Scientist: The target is a peptidyl-prolyl cis-trans isomerase: MQIEKNKVVLFHYSVRDEQDNVVETSRGGQPNAYLHGHGGVIQGLEEALEGRETGEVFSVTISPEKAYGPRKPDAIQRVPVKHLMGAKRWKKGMVAQVQTEQGPRHVVVAKVGLKFADVDTNHPMAGRTLTFDIEIIEVRDADAEEIAHGHAHGPGGHH

The starting binder is a nanobody, numbered sequentially along its chain: EVQLVESGGGLVQPGGSLTLSCAASGFTLSRYEAAWYRQAPGKKRELVAGINTGGSTYYADSVKGRFTISRDNAKNSVYLQMNSLRAEDTAVYYCAAKGYDILNANKFISYWGQGTLVTVSS

Modelled complex:
């Protein structure tokens, strides 16, 4: 059974940065469960999974354009401190929530002034090239609820 | 499956020390901002200390200089060293991990432990 749209894929991964440091791994826990073809993972990984089968082991190196995007200097935005939610006082490095026109968004506080803070709206992994070491554990058909909800259910169903 | 498990709470005298531990399973903790929160009965949960993915630390003013957060990536754990404890530090302490999913760039995740009780009293 090959990976294609509306297949559920159970896989192990290890993610390495440009220095070959492991950033994250699923090993030591449950495999990740993923509904293919619905944007449930970064573009470069979804493309690399297409057509693969149970038991395949491979590595893929994904550039920022197909992962979390380039790091954007103009994504550092100035917001009123009173609009930051999640704490009474703010310091550099804290994660805050702000309301945007597209809904609530998590940002990293880059600088705190008296009435305004600079917040970094980049994804934390923006600008990074990542290598994924993948092992396909299982490929199965999705059920109707998984398709309707747009994500896999059951063990390892971290979306 | 995905869990944060706190330990190390207990009864301690004022001026004493405790080390809280938080072990993660089912995910890699270092990919997330790790933080300690505390909640006394009838009060709101408040941030105590945090460590971001880059290793930068931050502290509530009430604990600065007395508490130290650290992370051990090999043990998939985060720690809170609490020194010079005071009665007002009595609370349930919660470990949390927050951040974007590594696989899905648009998914923000918050994991919470069940808490460990710290009582500071004579």
């Amino acid at each position: 059974m090959q990976i294609e749209k509306n297949k559920v894929v159970l896989f192990h991964y290890s993610v390495r940065d440009e220095q070959d440091n492991v950033v994250e791994t699923s090993r030591g826990g449950q495999p990740n469960a993923y509904l293919h073809g619905h944007g449930g993972v970064i573009q470069g990984l979804e493309e690399a999974l297409e057509g693969r089968e149970t038991g395949e082991v491979f590595s893929v190196t994904i550039s920022p354009e197909k992962a979390y995007g380039p790091r954007k200097p103009d994504a550092i935005q100035r917001v009123p401190v009173k609009h930051l939610m999640g704490a009474k006082r703010w310091k550099k490095g804290m994660v805050a929530q702000v309301q945007t026109e597209q809904g609530p968004r998590h940002v990293v506080v880059a600088k705190v002034g008296l009435k305004f803070a600079d917040v970094d709206t980049n994804h934390p992994m923006a600008g990074r090239t990542l290598t994924f070491d993948i092992e396909i554990i299982e490929v199965r058909d999705a059920d109707a609820e998984e398709i309707a909800h747009g994500h896999a259910h059951g063990p390892g169903g971290h979306h | 499956e995905v869990q944060l498990v706190e330990s190390g709470g207990g009864l301690v005298q004022p001026g004493g020390s405790l080390t809280l531990s938080c072990a993660a399973s089912g995910f890699t903790l270092s990919r997330y901002e790790a933080a300690w929160y505390r909640q006394a009965p009838g009060k709101k949960r408040e941030l105590v200390a945090g460590i971001n993915t880059g290793g930068s630390t931050y502290y509530a003013d009430s604990v600065k200089g007395r508490f130290t957060i650290s992370r051990d990536n090999a043990k998939n754990s985060v720690y809170l060293q609490m020194n010079s404890l005071r009665a007002e530090d009595t609370a349930v302490y919660y470990c949390a991990a927050k951040g974007y999913d590594i696989l899905n760039a648009n998914k923000f995740i918050s994991y919470w432990g069940q808490g460990t009780l710290v009582t500071v009293s004579s």

Colleague: All the structures and binding changes here are computed predictions, and none is a laboratory measurement.

Scientist: Does F108L reduce the binder's predicted affinity for the target?

Colleague: Yes, predicted affinity decreases. The binder's Phe108, in CDR3, rests against Val95 and His106, both on strands of the target. With leucine there, the binder cannot be placed reliably, so there are no new contacts to compare. A flat aromatic ring may cover that patch better than a smaller, branched side chain. The starting design remains the parent sequence, the best so far and the basis for the next trial.

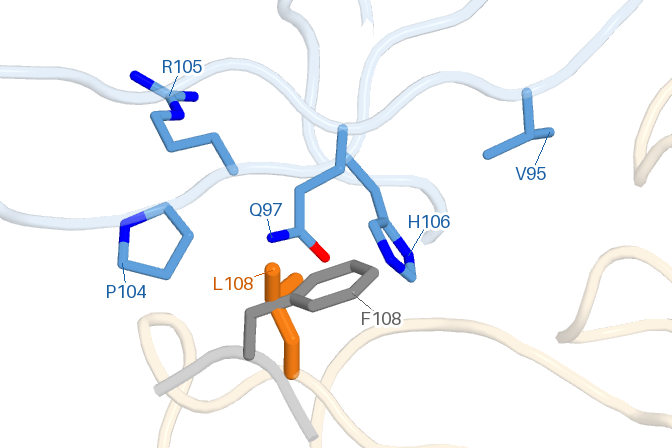
The F108L mutation, with the old side chain in gray, the new one in orange, and target residues including Val95, Gln97 and His106 in blue. Each close-up shows one of several predicted models, with close polar atoms joined by dashes; the text follows the consensus of the predictions, so the two can differ.

Scientist: What does N52T do to the modelled strength of the complex?

Colleague: It is predicted to strengthen it. The binder's Asn52, in CDR2, only grazes the target's Gly93, whereas threonine settles against it. The backbone of the binder's Thr57 also gains a hydrogen bond to the target's Lys91. Glycine has no side chain to shield the strand, and a compact threonine may fit that exposed backbone more snugly. N52T joins the parent sequence.

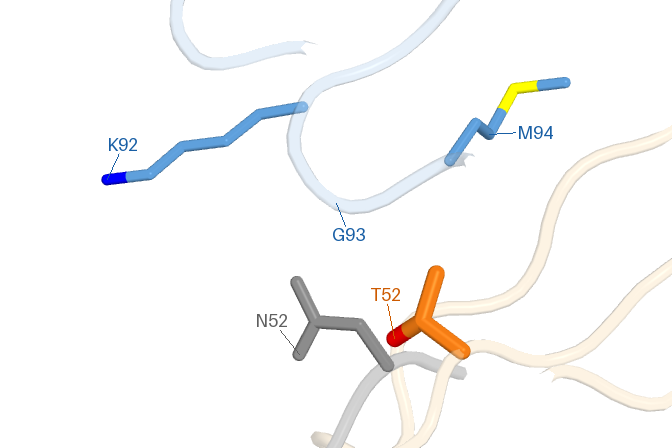
The N52T mutation beside the target's Lys92, Gly93 and Met94.

Scientist: Is I102H harmful or helpful?

Colleague: Very harmful, according to the prediction. The binder's Ile102, in CDR3, lies among the target's Tyr13, Glu24 and Met125, while its backbone hydrogen-bonds to the target's Tyr68. The histidine variant has no dependable bound arrangement. I would infer that a polar ring is a poor substitute for a branched hydrocarbon against tyrosine and methionine. Ile102 stays.

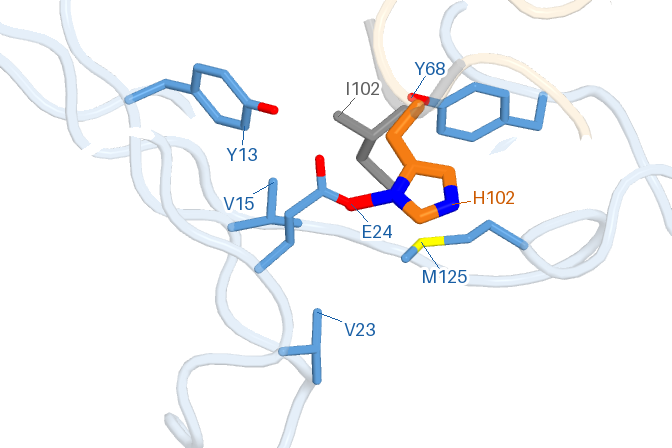
The I102H mutation among target residues including Tyr13, Glu24, Tyr68 and Met125.

Scientist: Is the E33P variant expected to be a weaker or stronger partner for the target?

Colleague: Much weaker, as modelled. The binder's Glu33, in CDR1, leans on the target's Met94 and Val95 and hydrogen-bonds to that valine's backbone. With proline, the binder's position becomes uncertain. Proline cannot make that side-chain bond, and its ring restricts the binder's own backbone, so it may both shorten the reach toward this strand and distort the end of CDR1. The mutation is dropped.

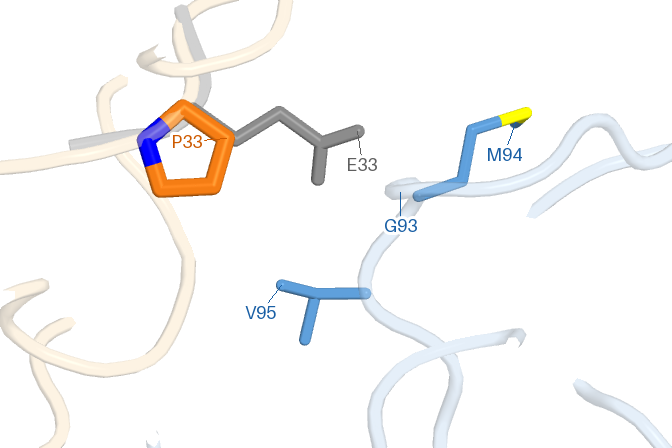
The E33P variant laid onto the earlier design's pose, with the target's Gly93, Met94 and Val95.

Scientist: If you tried Y58D and A105V together, what outcome for binding would you anticipate?

Colleague: A steep predicted decline. In the parent sequence, Tyr58 in CDR2 covers the target's Met94, and Ala105 in CDR3 touches the target's Tyr68. No trustworthy complex emerges for the double variant. Aspartate would replace a broad ring with a charge beside methionine, and valine might crowd a space that suits alanine. This trial cannot separate the two effects, and neither mutation is kept.

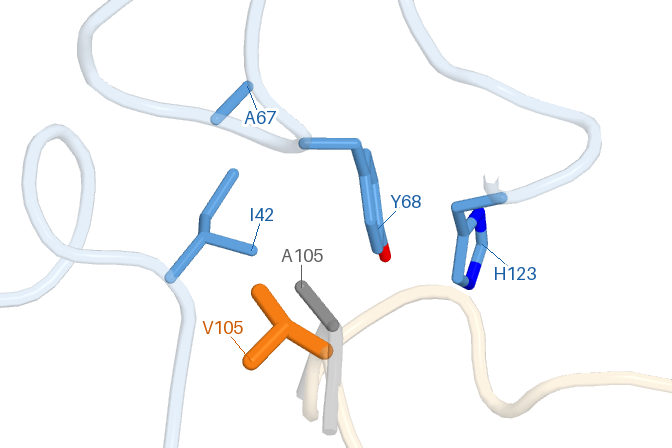
The A105V mutation near the target's Ile42, Ala67, Tyr68 and His123.

Scientist: E33D with Y100P: keep or toss, binding-wise?

Colleague: Toss; predicted binding worsens greatly. The binder's Tyr100, in CDR3, hydrogen-bonds to the backbone of the target's His106 and lies against His123 and Pro124 in a target loop. Proline has neither its hydroxyl nor its reach. At binder position 33, aspartate keeps the charge but is one carbon shorter, so it may fall short of the target's Met94 and Val95. The variant's placement is too uncertain to check either idea, and either mutation could be responsible.

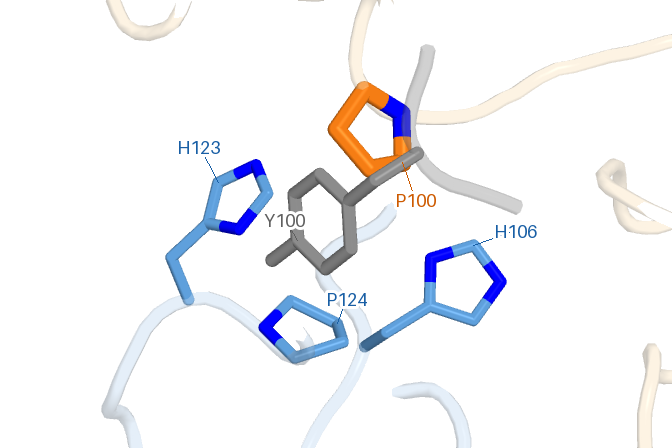
The Y100P mutation with the target's His106, His123 and Pro124.

Scientist: Does pairing Y100Q with L103V reduce the expected affinity?

Colleague: Yes, expected affinity falls sharply. The binder's Leu103, in CDR3, nestles among the target's Phe11, Tyr13, Asn32, Val41 and Phe132, a mostly hydrophobic pocket, and forms a backbone-to-backbone hydrogen bond with the target's Ile42. Valine might underfill that pocket, while glutamine at binder position 100 gives up the ring that meets the target's His123 and Pro124. Both are inferences, since the mutations come together and yield no reliable structure of the complex. The parent sequence is unchanged.

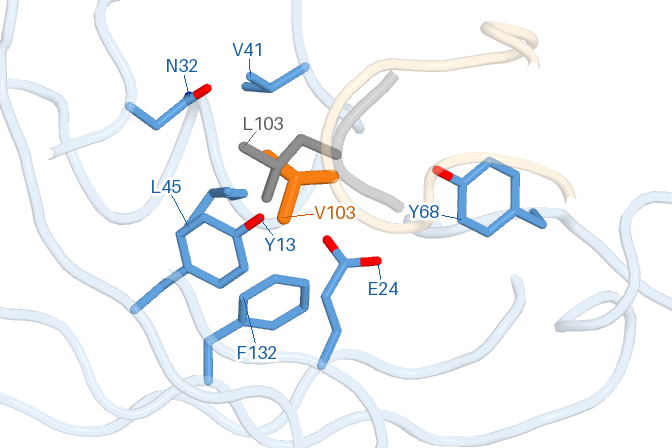
The L103V mutation among target residues including Tyr13, Asn32, Val41 and Phe132.

Scientist: What does F108I do to the computed strength of the complex?

Colleague: It is predicted to weaken it severely. The binder loses the ring that meets the target's Val95 and His106, and again no clear binding mode results. Leucine and isoleucine are both hydrophobic, so greasiness alone seems insufficient here. Isoleucine branches right next to the backbone, which may make it an especially awkward fit. Phe108 stays.

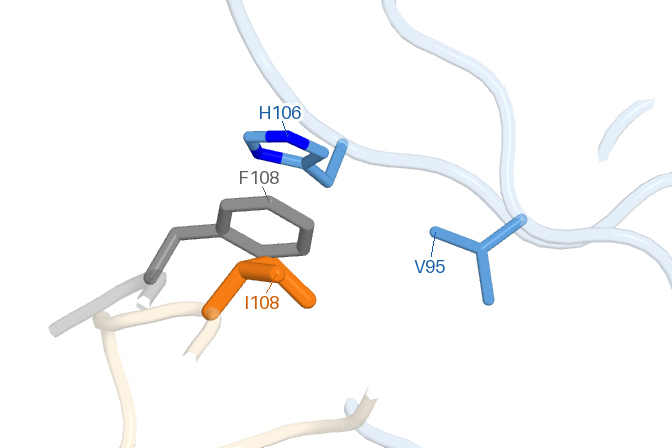
The F108I mutation beside the target's Val95 and His106.

Scientist: Is the combination of E33L and S56I harmful or helpful?

Colleague: Very helpful, the prediction suggests. The binder's Leu33 still touches the target's Met94 and Val95, although glutamate's hydrogen bond is gone. In CDR2, Ser56 has no consistent contact, whereas Ile56 lies against the target's Lys91 and Lys92. Elsewhere, the binder's Glu1 picks up the target's Gln30, its Leu103 loses touch with the target's Phe132, and its Asn104 loses a hydrogen bond to the backbone of the target's Gly40.

Scientist: Why might hydrophobic side chains suit those spots, especially next to lysines?

Colleague: Lysine is charged only at its tip, and isoleucine can rest along its hydrocarbon stem. Leucine, meanwhile, may avoid the cost of burying a charge against methionine and valine. Neither mutation is tested alone, so the credit belongs to the pair, and both enter the parent sequence.

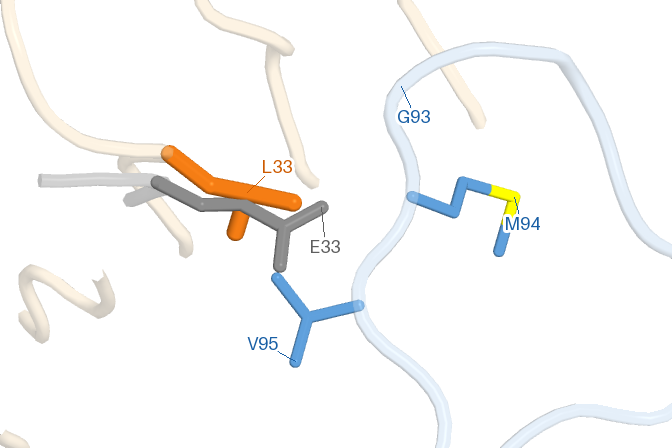
The E33L mutation next to the target's Gly93, Met94 and Val95.

Scientist: Is the Y100W variant predicted to be a weaker or stronger partner?

Colleague: Stronger, it appears from the prediction. Tryptophan gives up tyrosine's hydrogen bond to the target's His106 backbone, but it keeps the contacts with His123 and Pro124 and spreads across the target's Val95, His106, Val107 and Val108. The binder's Leu103 also regains the target's Phe132. Covering this valine-rich surface with a larger ring seems to be worth more than the lost bond. Y100W is carried forward.

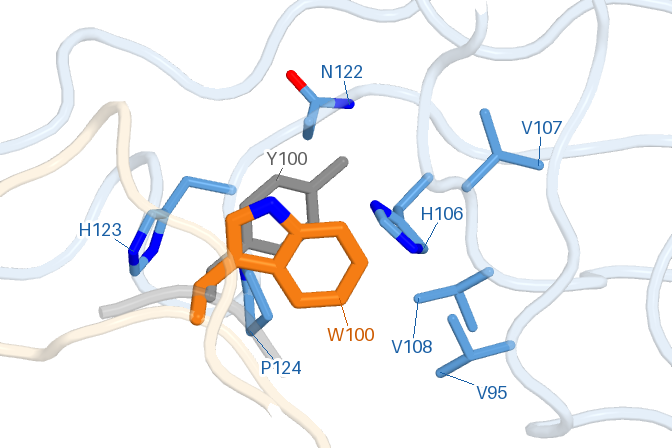
The Y100W mutation with target residues including Val95, His106, Val107, Val108, His123 and Pro124.

Scientist: If you tried I102W in the binder, what would you anticipate for binding?

Colleague: A large predicted decline. By now the binder's Ile102 touches the target's Tyr13, Val15, Glu24 and Met125. Tryptophan loses Tyr13, keeps the others and the backbone bond to Tyr68, and adds the target's Val23 and Leu130. In CDR1, Thr28 loses both its contact with the target's Glu24 and its hydrogen bond to the target's Thr25 backbone. The binder's Arg31 gains a hydrogen bond to the target's Val23 backbone, and its Asp61 presses against the target's Arg89, but these apparently do not compensate. The bulky ring may push CDR1 out of place. Given the histidine result too, the site seems to prefer isoleucine's shape, and Ile102 stays.

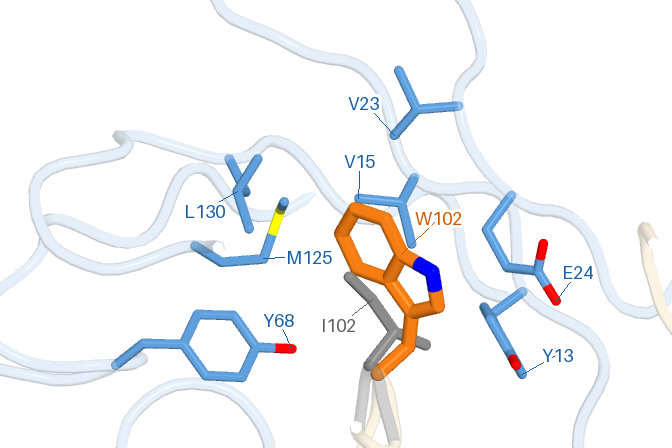
The I102W mutation among target residues including Tyr13, Val15, Val23, Glu24, Met125 and Leu130.

Scientist: G54D with S110T: keep or toss?

Colleague: Either, since predicted binding is about the same. Binder positions 54, in CDR2, and 110, in CDR3, make no lasting contact with the target before or after, which probably explains the indifference. The binder's Leu103 slips away from the target's Phe132 at no evident cost. With nothing gained, the parent sequence keeps Gly54 and Ser110.

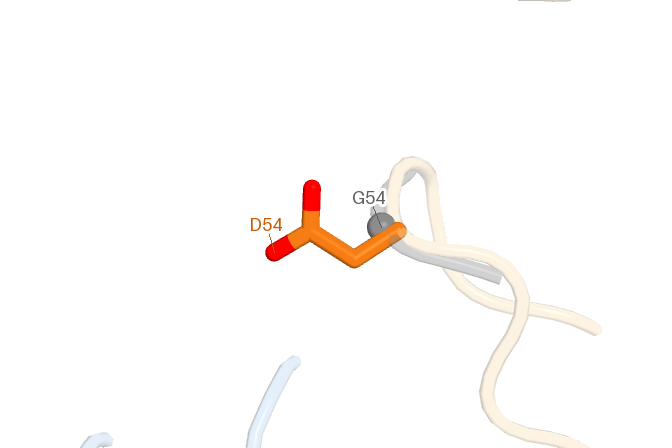
The G54D mutation, with no target residue close enough to be drawn.

Scientist: Does W100P reduce the binder's modelled affinity?

Colleague: Yes, modelled affinity drops a great deal. Proline still touches the target's His123 and Pro124, but no longer reaches Val95 or the strand from His106 to Val108. Tyrosine and tryptophan each engage that strand in their own way, so touching the target loop alone looks inadequate. Proline may also constrain CDR3 unfavorably. Trp100 stays.

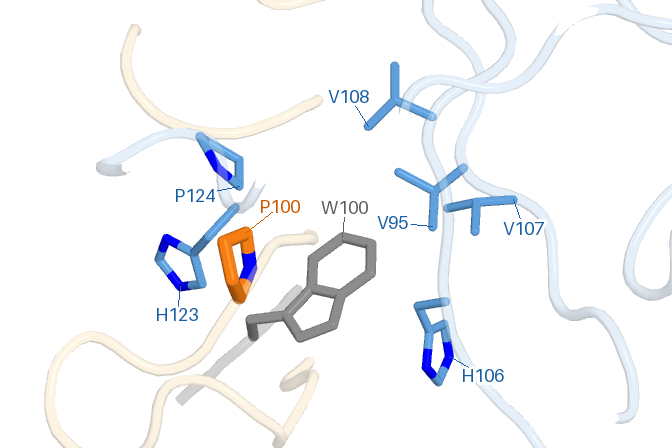
The W100P mutation with the target's Val95, His106, Val107, Val108, His123 and Pro124.

Scientist: What does F108W do to the predicted strength of the complex?

Colleague: Nothing notable is predicted. Tryptophan keeps the contacts with the target's Val95 and His106 and adds a hydrogen bond to that histidine. However, the binder's Leu33, Ile56 and Trp100 lose touch with the target's Met94, Lys92 and Val107, respectively, so the gain and losses may cancel. The result fits a preference for an aromatic ring here, and the parent sequence retains Phe108.

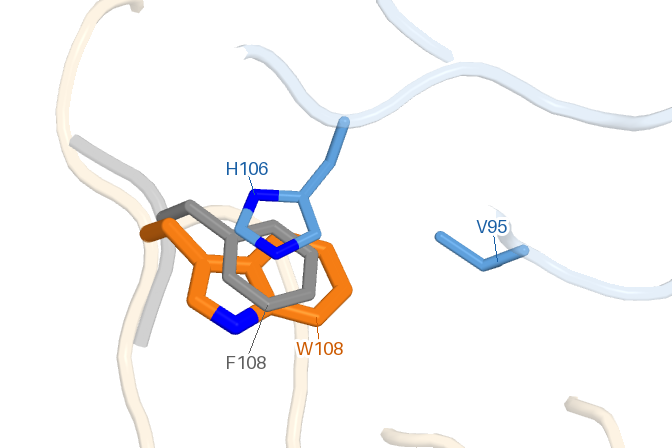
The F108W mutation beside the target's Val95 and His106.

Scientist: Is R31V together with L103V harmful or helpful?

Colleague: Very harmful, as computed. The binder's Arg31, in CDR1, forms a salt bridge with the target's Glu24; valine cannot, and touches the target's Val23 instead. The binder's Val103 keeps the backbone bond to the target's Ile42 and still meets Tyr13, Val41 and Phe132 in the pocket, but loses Phe11 and Asn32.

Nearby, the binder's Thr28 loses its hold on the target's Glu24 and Thr25, and its Ile102 loses the target's Tyr13. The backbone of the binder's Asp101 gains a hydrogen bond to the target's Tyr68, but its negative side chain now sits close to the target's Glu24. A lost charge pair and an underfilled pocket are both plausible causes, and neither is isolated. Both mutations are dropped.

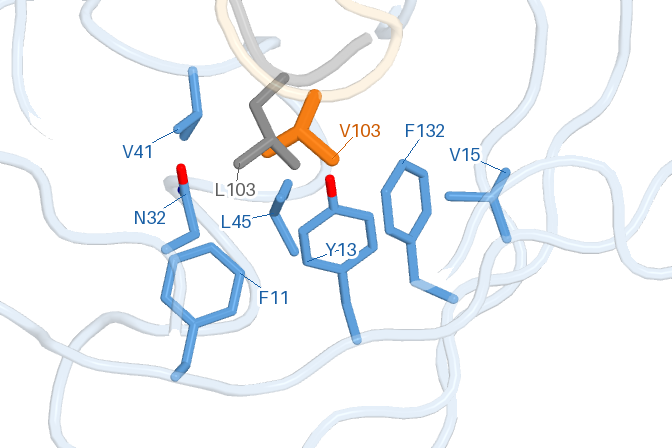
The L103V mutation among target residues including Phe11, Tyr13, Asn32, Val41 and Phe132.

Scientist: Which design comes out best overall?

Colleague: The one carrying E33L, N52T, S56I and Y100W. It is predicted to bind far better than the start, with a confidently modelled interface.

Its sequence is: EVQLVESGGGLVQPGGSLTLSCAASGFTLSRYLAAWYRQAPGKKRELVAGITTGGITYYADSVKGRFTISRDNAKNSVYLQMNSLRAEDTAVYYCAAKGWDILNANKFISYWGQGTLVTVSS

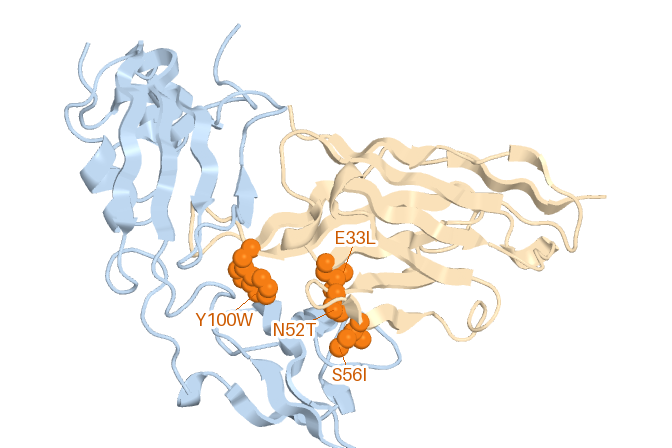
The whole final complex, with the target in pale blue, the binder in pale orange, and the side chains that differ from the start as orange spheres.

Scientist: So what does this target want from a binder?

Colleague: The predictions favor a hydrophobic CDR3 with closely matched shapes. At binder position 100 they favor tryptophan, spanning the target's His106 strand and its loop at His123 and Pro124. Position 102 does best with isoleucine against the target's Tyr13 and Met125, and position 108 with phenylalanine or tryptophan over the target's Val95 and His106. Leucine seems to suit position 103, in the target pocket around Phe11 and Val41, although valine is only tested there alongside other mutations.

Around that core, they favor threonine at binder position 52 against the target's Gly93, and the binder's Leu33 and Ile56, as a pair, along the target's stretch from Lys91 to Val95. The best design also retains Thr28 and Arg31 at the target's Glu24, Tyr58 on its Met94 and a small Ala105 by its Tyr68, though their individual worth is untested.

The predictions argue against proline at binder positions 33 and 100, histidine or tryptophan at 102, and leucine or isoleucine at 108. Extra bulk or an extra hydrogen bond seems to pay only when the neighboring contacts can accommodate it.